# Side-chain replacements in a nanobody against an MpsC domain protein

Target sequence: MGDSKRGRELQFANLVRSYRKNHIGKGPEKIKITFSGNWAIAHMSGNLSPVERFIASSEQGRMMIWQARTHMIKELYSQTRPKEMEELVGAKFVQLFTDINVEKDETVSVFVFDRPIDGSDTMHTI

Starting nanobody (VHH) sequence: EVQLVESGGGLVQPGGSLRLSCAASGFSESDIGTGWFRQAPGQEREFVAAILRYTGFTDYSDSAEGRFTISRDNAKNTVYLQMNSLKPEDTGVYFCARRFLPDSYPRYSVWGQGTQVTVSS

This is the structural model for those sequences.
Amino acid sequence: MGDSKRGRELQFANLVRSYRKNHIGKGPEKIKITFSGNWAIAHMSGNLSPVERFIASSEQGRMMIWQARTHMIKELYSQTRPKEMEELVGAKFVQLFTDINVEKDETVSVFVFDRPIDGSDTMHTI
Amino acid sequence: EVQLVESGGGLVQPGGSLRLSCAASGFSESDIGTGWFRQAPGQEREFVAAILRYTGFTDYSDSAEGRFTISRDNAKNTVYLQMNSLKPEDTGVYFCARRFLPDSYPRYSVWGQGTQVTVSS
Repeated sequence: MGDSKRGRELQFANLVRSYRKNHIGKGPEKIKITFSGNWAIAHMSGNLSPVERFIASSEQGRMMIWQARTHMIKELYSQTRPKEMEELVGAKFVQLFTDINVEKDETVSVFVFDRPIDGSDTMHTI
Repeated sequence: EVQLVESGGGLVQPGGSLRLSCAASGFSESDIGTGWFRQAPGQEREFVAAILRYTGFTDYSDSAEGRFTISRDNAKNTVYLQMNSLKPEDTGVYFCARRFLPDSYPRYSVWGQGTQVTVSS
């Protein structure tokens, strides 16, 4: 448990970590989720794996990482509805906005849902 | 279309145990969770426990915490409520109910018929 909004933000962070670990092999070292209206806003750092960090030493490598961490991740979420996140927040997923500063290893992502997710809500309410 | 049938209620002495089952027939892709509620005579339904479909996250009322355990068997399309250390105050009709996306009011829109639980010496 936790507070309804704060508890759900923490659980959402765990879901993001799991998704990143399962699909990319590594979750972020730090993550903070904030719900605001229809948005779950994720601030993440420490995203890059050791292999990605080695690849990021060149300009071409940084561009490849950027494309994987933006375009390919957006495609992943558009092709596979994140049912666990939807059930947690009680809303259908619409799309992901995401960008990474590869040199600083910082990512901001916005998970957009079809209705507000930032209210107090519990499984207790009929 | 989803239909729910509760079973497993009965008469039990204080300190005893019962296991309730909520079997679902039919199916919906928008089904996201199951809750158990109870109602004593002359009182409103009150929350007991809930479990989400995909994550398996659970929540319990204060009175159920530590004594009751909600679980699921997706292969059998069944949700269980294991009730231990039963007290006379637990007496009532126990209902299971389903939540669906999109989340709206009422949040639990499909209900079973209920199963009677009576705890008395």

The target is the Na+-translocating membrane potential-generating system MpsC domain-containing protein from the Terrabacteria group. In the starting complex, the binder's CDR2 lies against a target helix carrying Lys83, Glu84, Glu87 and Leu88. CDR3 reaches the target loops at Gly90 to Lys92 and Arg115, and joins framework residues around the target's C-terminal stretch, Asp121 to Ile126.

All structures and binding changes here come from prediction, not measurement. Residues are numbered sequentially along each chain, without an antibody numbering scheme.

## Round 1: Thr55 to Phe

Given Thr55 to Phe, the model expects greatly diminished binding. In CDR2, Thr55 rests against target Glu84 and Glu87, hydrogen bonding to Glu87 through both backbone and side chain. The variant has no reliable placement on the target, plausibly because phenylalanine lacks the hydroxyl and needs much more room.

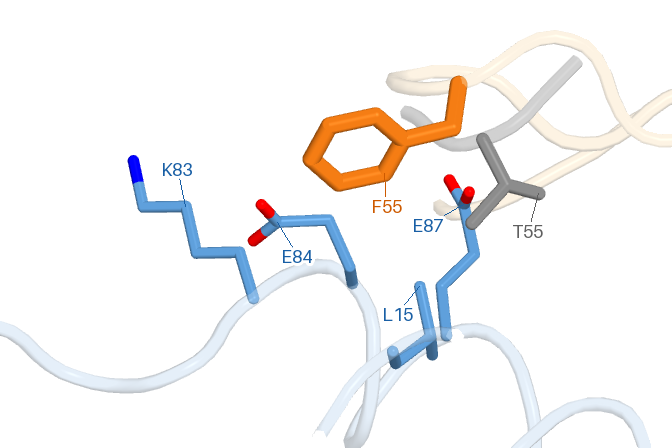
Thr55 to Phe near target Leu15, Lys83, Glu84 and Glu87, with the old side chain gray, the new one orange and target residues blue. The close-ups each come from a single predicted structure, whose polar contacts are dashed; some don't hold up in repeat predictions, and the text doesn't count them.

## Round 2: Ile32 to Tyr and Arg107 to Lys

With Ile32 to Tyr and Arg107 to Lys, the binder is expected to bind less tightly. Ile32 in CDR1 touches target Glu87, while Arg107 in CDR3 forms a salt bridge with target Asp121 and lies against Thr125 and Ile126. Tyrosine adds bulk, and lysine keeps the charge with less reach. The variant's position is uncertain, and neither replacement can be blamed alone.

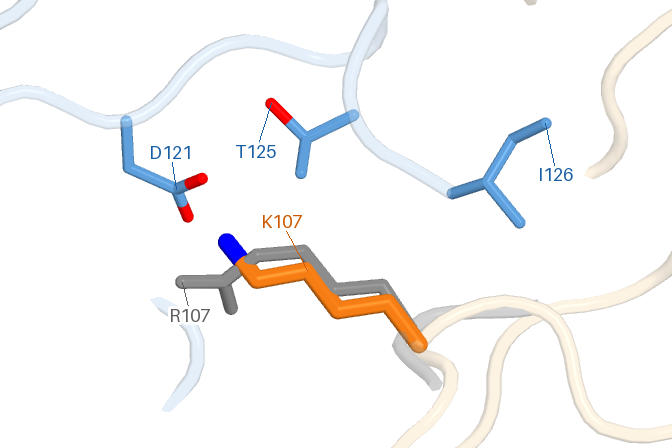
Arg107 to Lys near target Asp121, Thr125 and Ile126, with the variant overlaid on the earlier pose.

## Round 3: Tyr54 to Gln and Thr55 to Arg

The short prediction for Tyr54 to Gln with Thr55 to Arg: likely much worse binding. Both original CDR2 residues grip target Glu87, and Tyr54 also covers Lys83 and Glu84. Arginine might seem suited to the glutamates, yet no dependable complex emerges. As in round 1, a large residue at 55 may fit poorly, though glutamine could contribute.

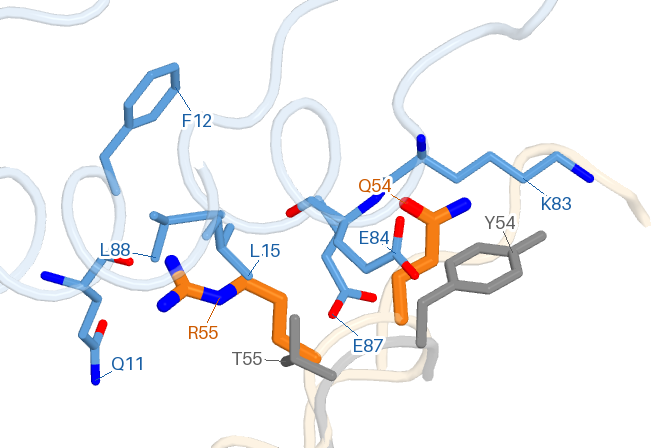
Tyr54 to Gln and Thr55 to Arg, overlaid on the earlier pose near target Lys83, Glu84, Glu87 and Leu88.

## Round 4: Leu52 to Tyr and Pro106 to Met

Looking at Leu52 to Tyr with Pro106 to Met, the predicted binding verdict is strongly unfavorable. Leu52 in CDR2 sits against target Glu87 and Met123, whereas Pro106 in CDR3 only grazes Ile126. The model cannot place this variant with confidence. Crowding at 52 and a loop loosened by losing proline are both possible causes.

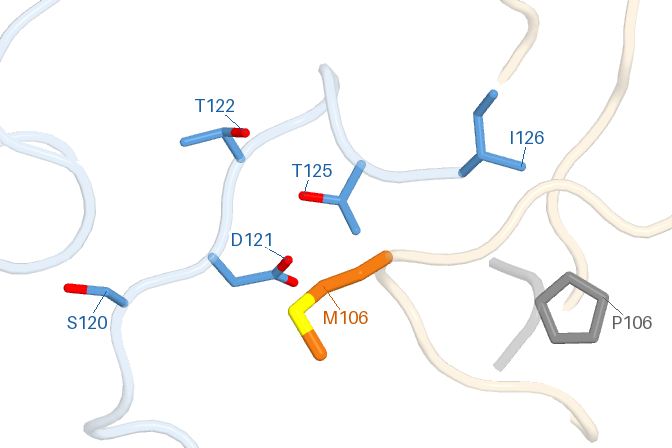
Pro106 to Met, overlaid on the earlier pose near target Asp121, Thr122, Thr125 and Ile126.

## Round 5: Tyr54 to Trp

Given Tyr54 to Trp, the model expects essentially unaltered binding. Tryptophan keeps the packing against target Lys83 and Glu87 and the backbone hydrogen bond to Glu87, but loses Glu84. The larger ring appears to offer no net gain, so Tyr54 stays.

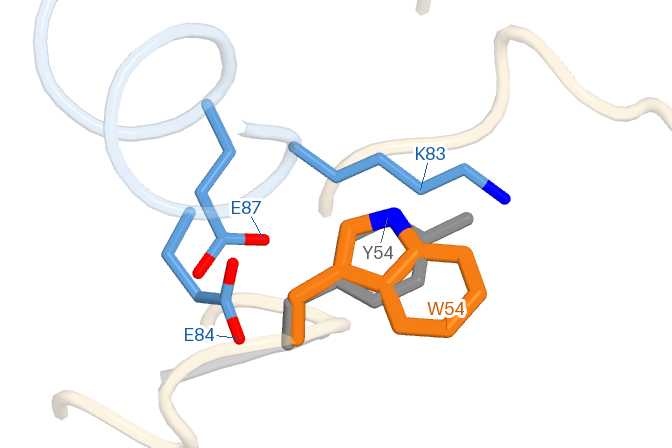
Tyr54 to Trp beside target Lys83, Glu84 and Glu87.

## Round 6: Asp59 to Ser

With Asp59 to Ser, the binder is expected to bind far less tightly. Asp59 in CDR2 contacts target Met123 and His124 and hydrogen bonds to the histidine. The serine variant gives no trustworthy arrangement to inspect, but its shorter, neutral side chain may be unable to keep that bond.

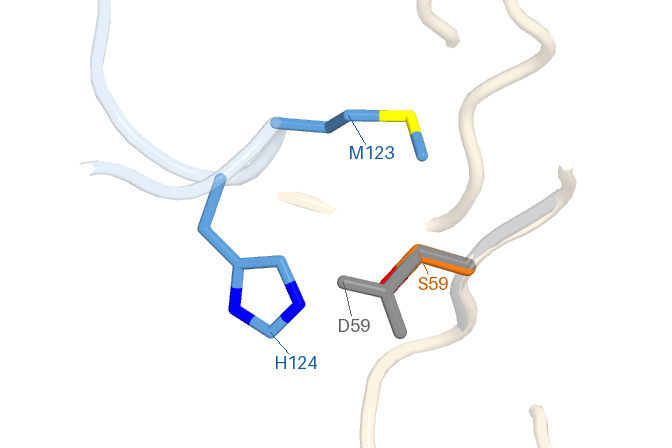
Asp59 to Ser, overlaid on the earlier pose near target Met123 and His124.

## Round 7: Asp59 to Val

The short prediction for Asp59 to Val: likely much worse binding. Valine is close to aspartate in size, but its side chain cannot hydrogen bond to target His124, and the complex is again uncertain. Together with serine, this suggests that the carboxylate matters. The starting sequence remains the best design so far.

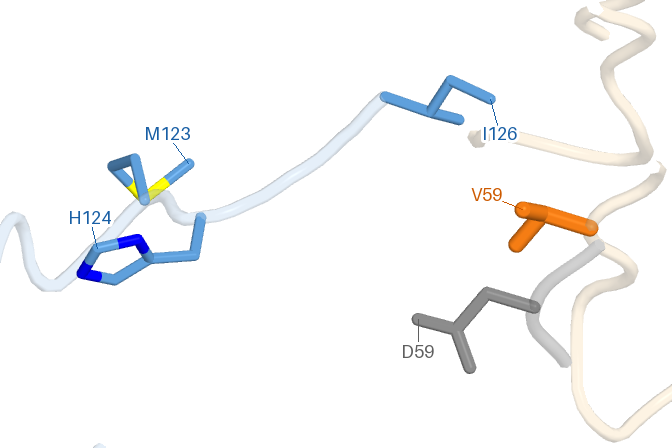
Asp59 to Val beside target Met123, His124 and Ile126.

## Round 8: Tyr54 to Leu

Looking at Tyr54 to Leu, the predicted binding verdict is favorable. Leucine still lies against target Lys83 and Glu87 and keeps the backbone hydrogen bond. Its contact with Glu84 lapses, as does binder Thr55's packing against Glu87. A compact aliphatic group may suit the hydrocarbon stems of these charged residues, but tryptophan has the same partners, so contacts alone do not explain the gain. Leu54 is carried forward.

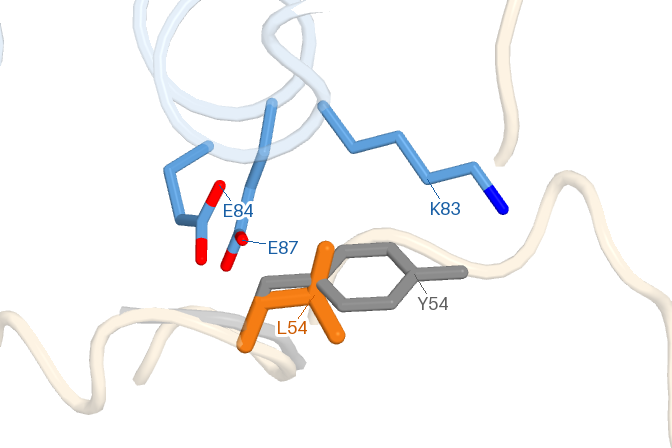
Tyr54 to Leu beside target Lys83, Glu84 and Glu87.

## Round 9: Tyr108 to Phe

Given Tyr108 to Phe, the model expects diminished binding relative to the Leu54 design. Tyr108 in CDR3 hydrogen bonds to the backbone of target Met123 and rests on Met123 and Thr125. Phenylalanine only skims this stretch, and packing also disappears between binder Phe47 and target Met123, and between binder Arg107 and target Ile126. The hydroxyl probably helps hold the target's tail in place. Tyr108 stays.

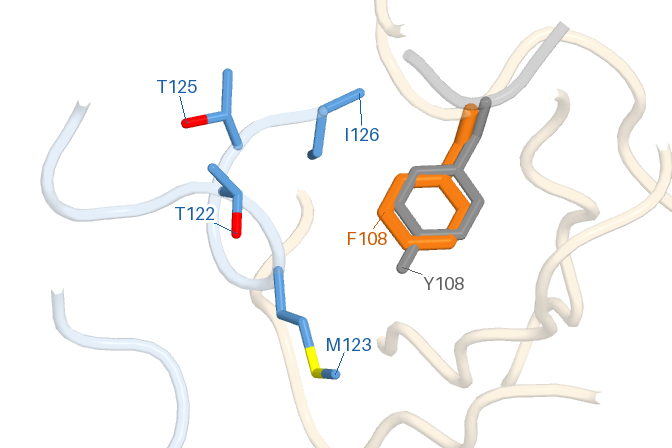
Tyr108 to Phe beside target Thr122, Met123, Thr125 and Ile126.

## Round 10: Leu52 to Ser

With Leu52 to Ser, the binder is expected to bind far less tightly. In the best design so far, Leu52 nestles among target Glu87, Leu88 and Met123. The variant finds no convincing fit, perhaps because small, polar serine leaves this largely hydrophobic space unfilled.

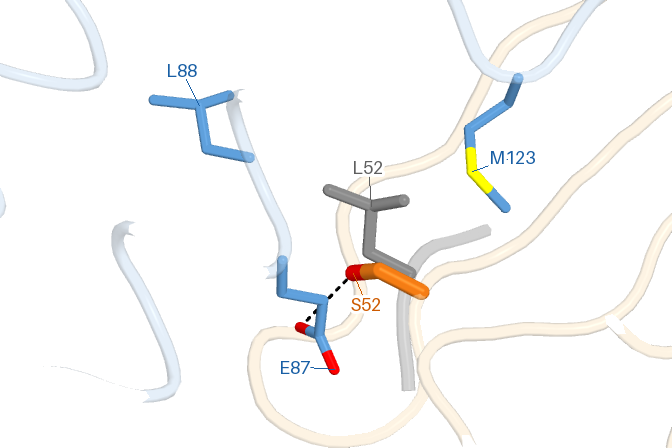
Leu52 to Ser beside target Glu87, Leu88 and Met123.

## Round 11: Arg99 to Tyr and Pro106 to Tyr

The short prediction for Arg99 to Tyr with Pro106 to Tyr: likely much worse binding. Both CDR3 residues make only glancing contact, Arg99 with target Thr122 and Met123, and Pro106 with Ile126. Those contacts do not explain so large a loss, and the variant's placement is unreliable. The added rings may disturb the loop's shape.

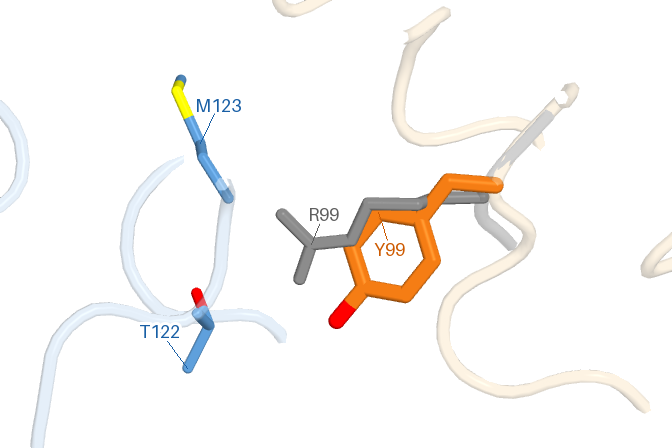
Arg99 to Tyr, overlaid on the earlier pose near target Thr122 and Met123.

## Round 12: Pro102 to Asp

Looking at Pro102 to Asp, the predicted binding verdict is favorable. Pro102 in CDR3 hardly reaches target Arg115, whereas Asp102 and nearby Ser104 both hydrogen bond to it through their backbones. Binder Leu101 gains packing with target Glu86, and framework Arg45 with Ile126. In exchange, binder Asp103 stops packing against Gly90, and binder Arg107 against Thr125 and Ile126.

Removing proline may free the loop to settle around Arg115. The negative charge could also help, although Asp102 shows no salt bridge. Asp102 joins Leu54 in the best design so far.

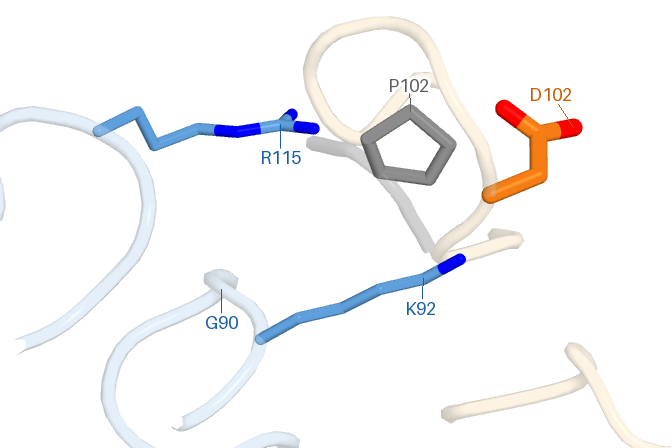
Pro102 to Asp beside target Gly90, Lys92 and Arg115.

## Round 13: Arg99 to Ala

Given Arg99 to Ala, the model expects greatly diminished binding. With Asp102 present, binder Arg99 now presses against target Thr122 and hydrogen bonds to it. Alanine has neither the reach nor the polar tip, and the variant yields no credible complex. Arginine may support CDR3 as well as holding the target, and it stays.

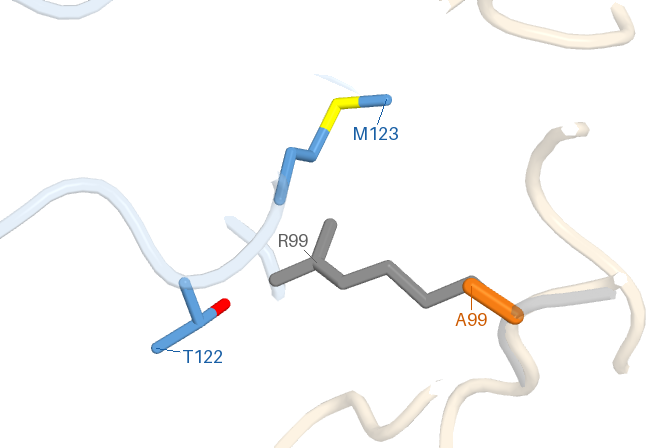
Arg99 to Ala beside target Thr122 and Met123.

## Round 14: Phe57 to Tyr and Tyr105 to Gly

With Phe57 to Tyr and Tyr105 to Gly, the binder is expected to bind more tightly. In CDR2, the ring at 57 keeps target Gln11 and Leu88 and trades Leu15 for Met123. In CDR3, glycine gives up most of Tyr105's contact with target Arg115. Binder Arg99 gains a hydrogen bond to the Thr122 backbone and packing against Met123, while binder Arg45 and Pro106 lose their packing with Ile126 and Arg115, respectively.

A closer hold around Met123 may account for the gain, but neither replacement is tested alone. Both are carried forward.

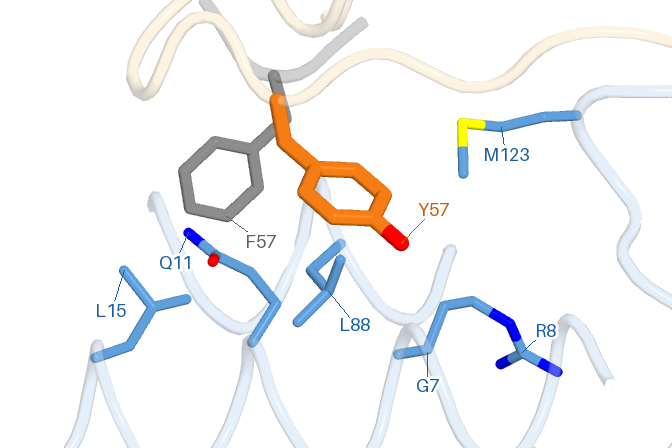
Phe57 to Tyr beside target Gln11, Leu15, Leu88 and Met123.

## Round 15: Leu52 to Ser and Leu54 to Tyr

The short prediction for Leu52 to Ser with Leu54 to Tyr: likely much worse binding. Ser52 retains target Glu87 but loses Leu88 and Met123. Tyr54 has the same partners as Leu54, which by now also touches Glu84. Lost hydrophobic packing at 52 is probably the main cause, given round 10, although round 8 suggests tyrosine costs something too. Neither replacement is kept.

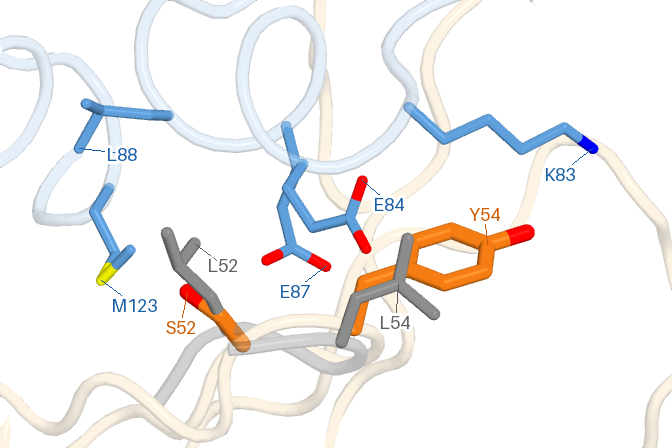
Leu52 to Ser and Leu54 to Tyr beside target Lys83, Glu84, Glu87, Leu88 and Met123.

## The final design and what the target favors

The best design overall comes from round 14 and combines Tyr54 to Leu, Phe57 to Tyr, Pro102 to Asp and Tyr105 to Gly. It is predicted to bind far better than the start, with a confidently modelled interface.

Final sequence: EVQLVESGGGLVQPGGSLRLSCAASGFSESDIGTGWFRQAPGQEREFVAAILRLTGYTDYSDSAEGRFTISRDNAKNTVYLQMNSLKPEDTGVYFCARRFLDDSGPRYSVWGQGTQVTVSS

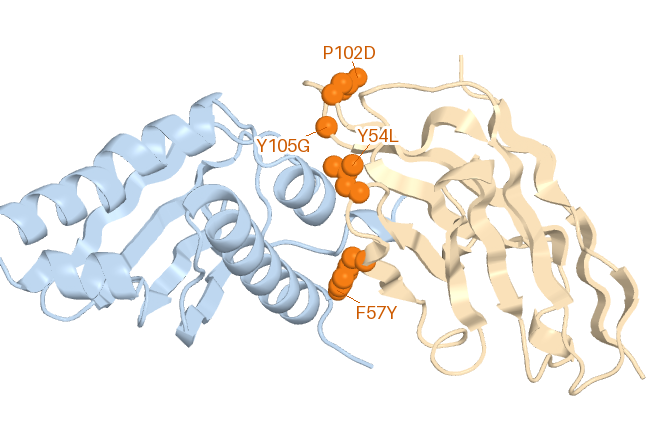
The whole final complex, with the target pale blue, the binder pale orange and side chains that differ from the start as orange spheres.

Along the target's Glu87 helix, the predictions favor leucines at binder positions 52 and 54 and a small, hydroxyl-bearing threonine at 55. Around the target's tail, they favor side chains with specific hydrogen bonds: Asp59 to His124, Arg99 to the Thr122 backbone and Tyr108 to the Met123 backbone. Framework aromatics Phe37, Phe47 and Trp111 also cover this tail, though no round tests them. Near target Arg115, aspartate is preferred to proline at binder position 102, apparently for the backbone contacts it allows the loop. Binder Tyr57 and Gly105 are supported only as a pair.

The predictions argue against bulk at 55, serine at 52, removing the carboxylate at 59 or the hydroxyl at 108, and trimming Arg99 to alanine.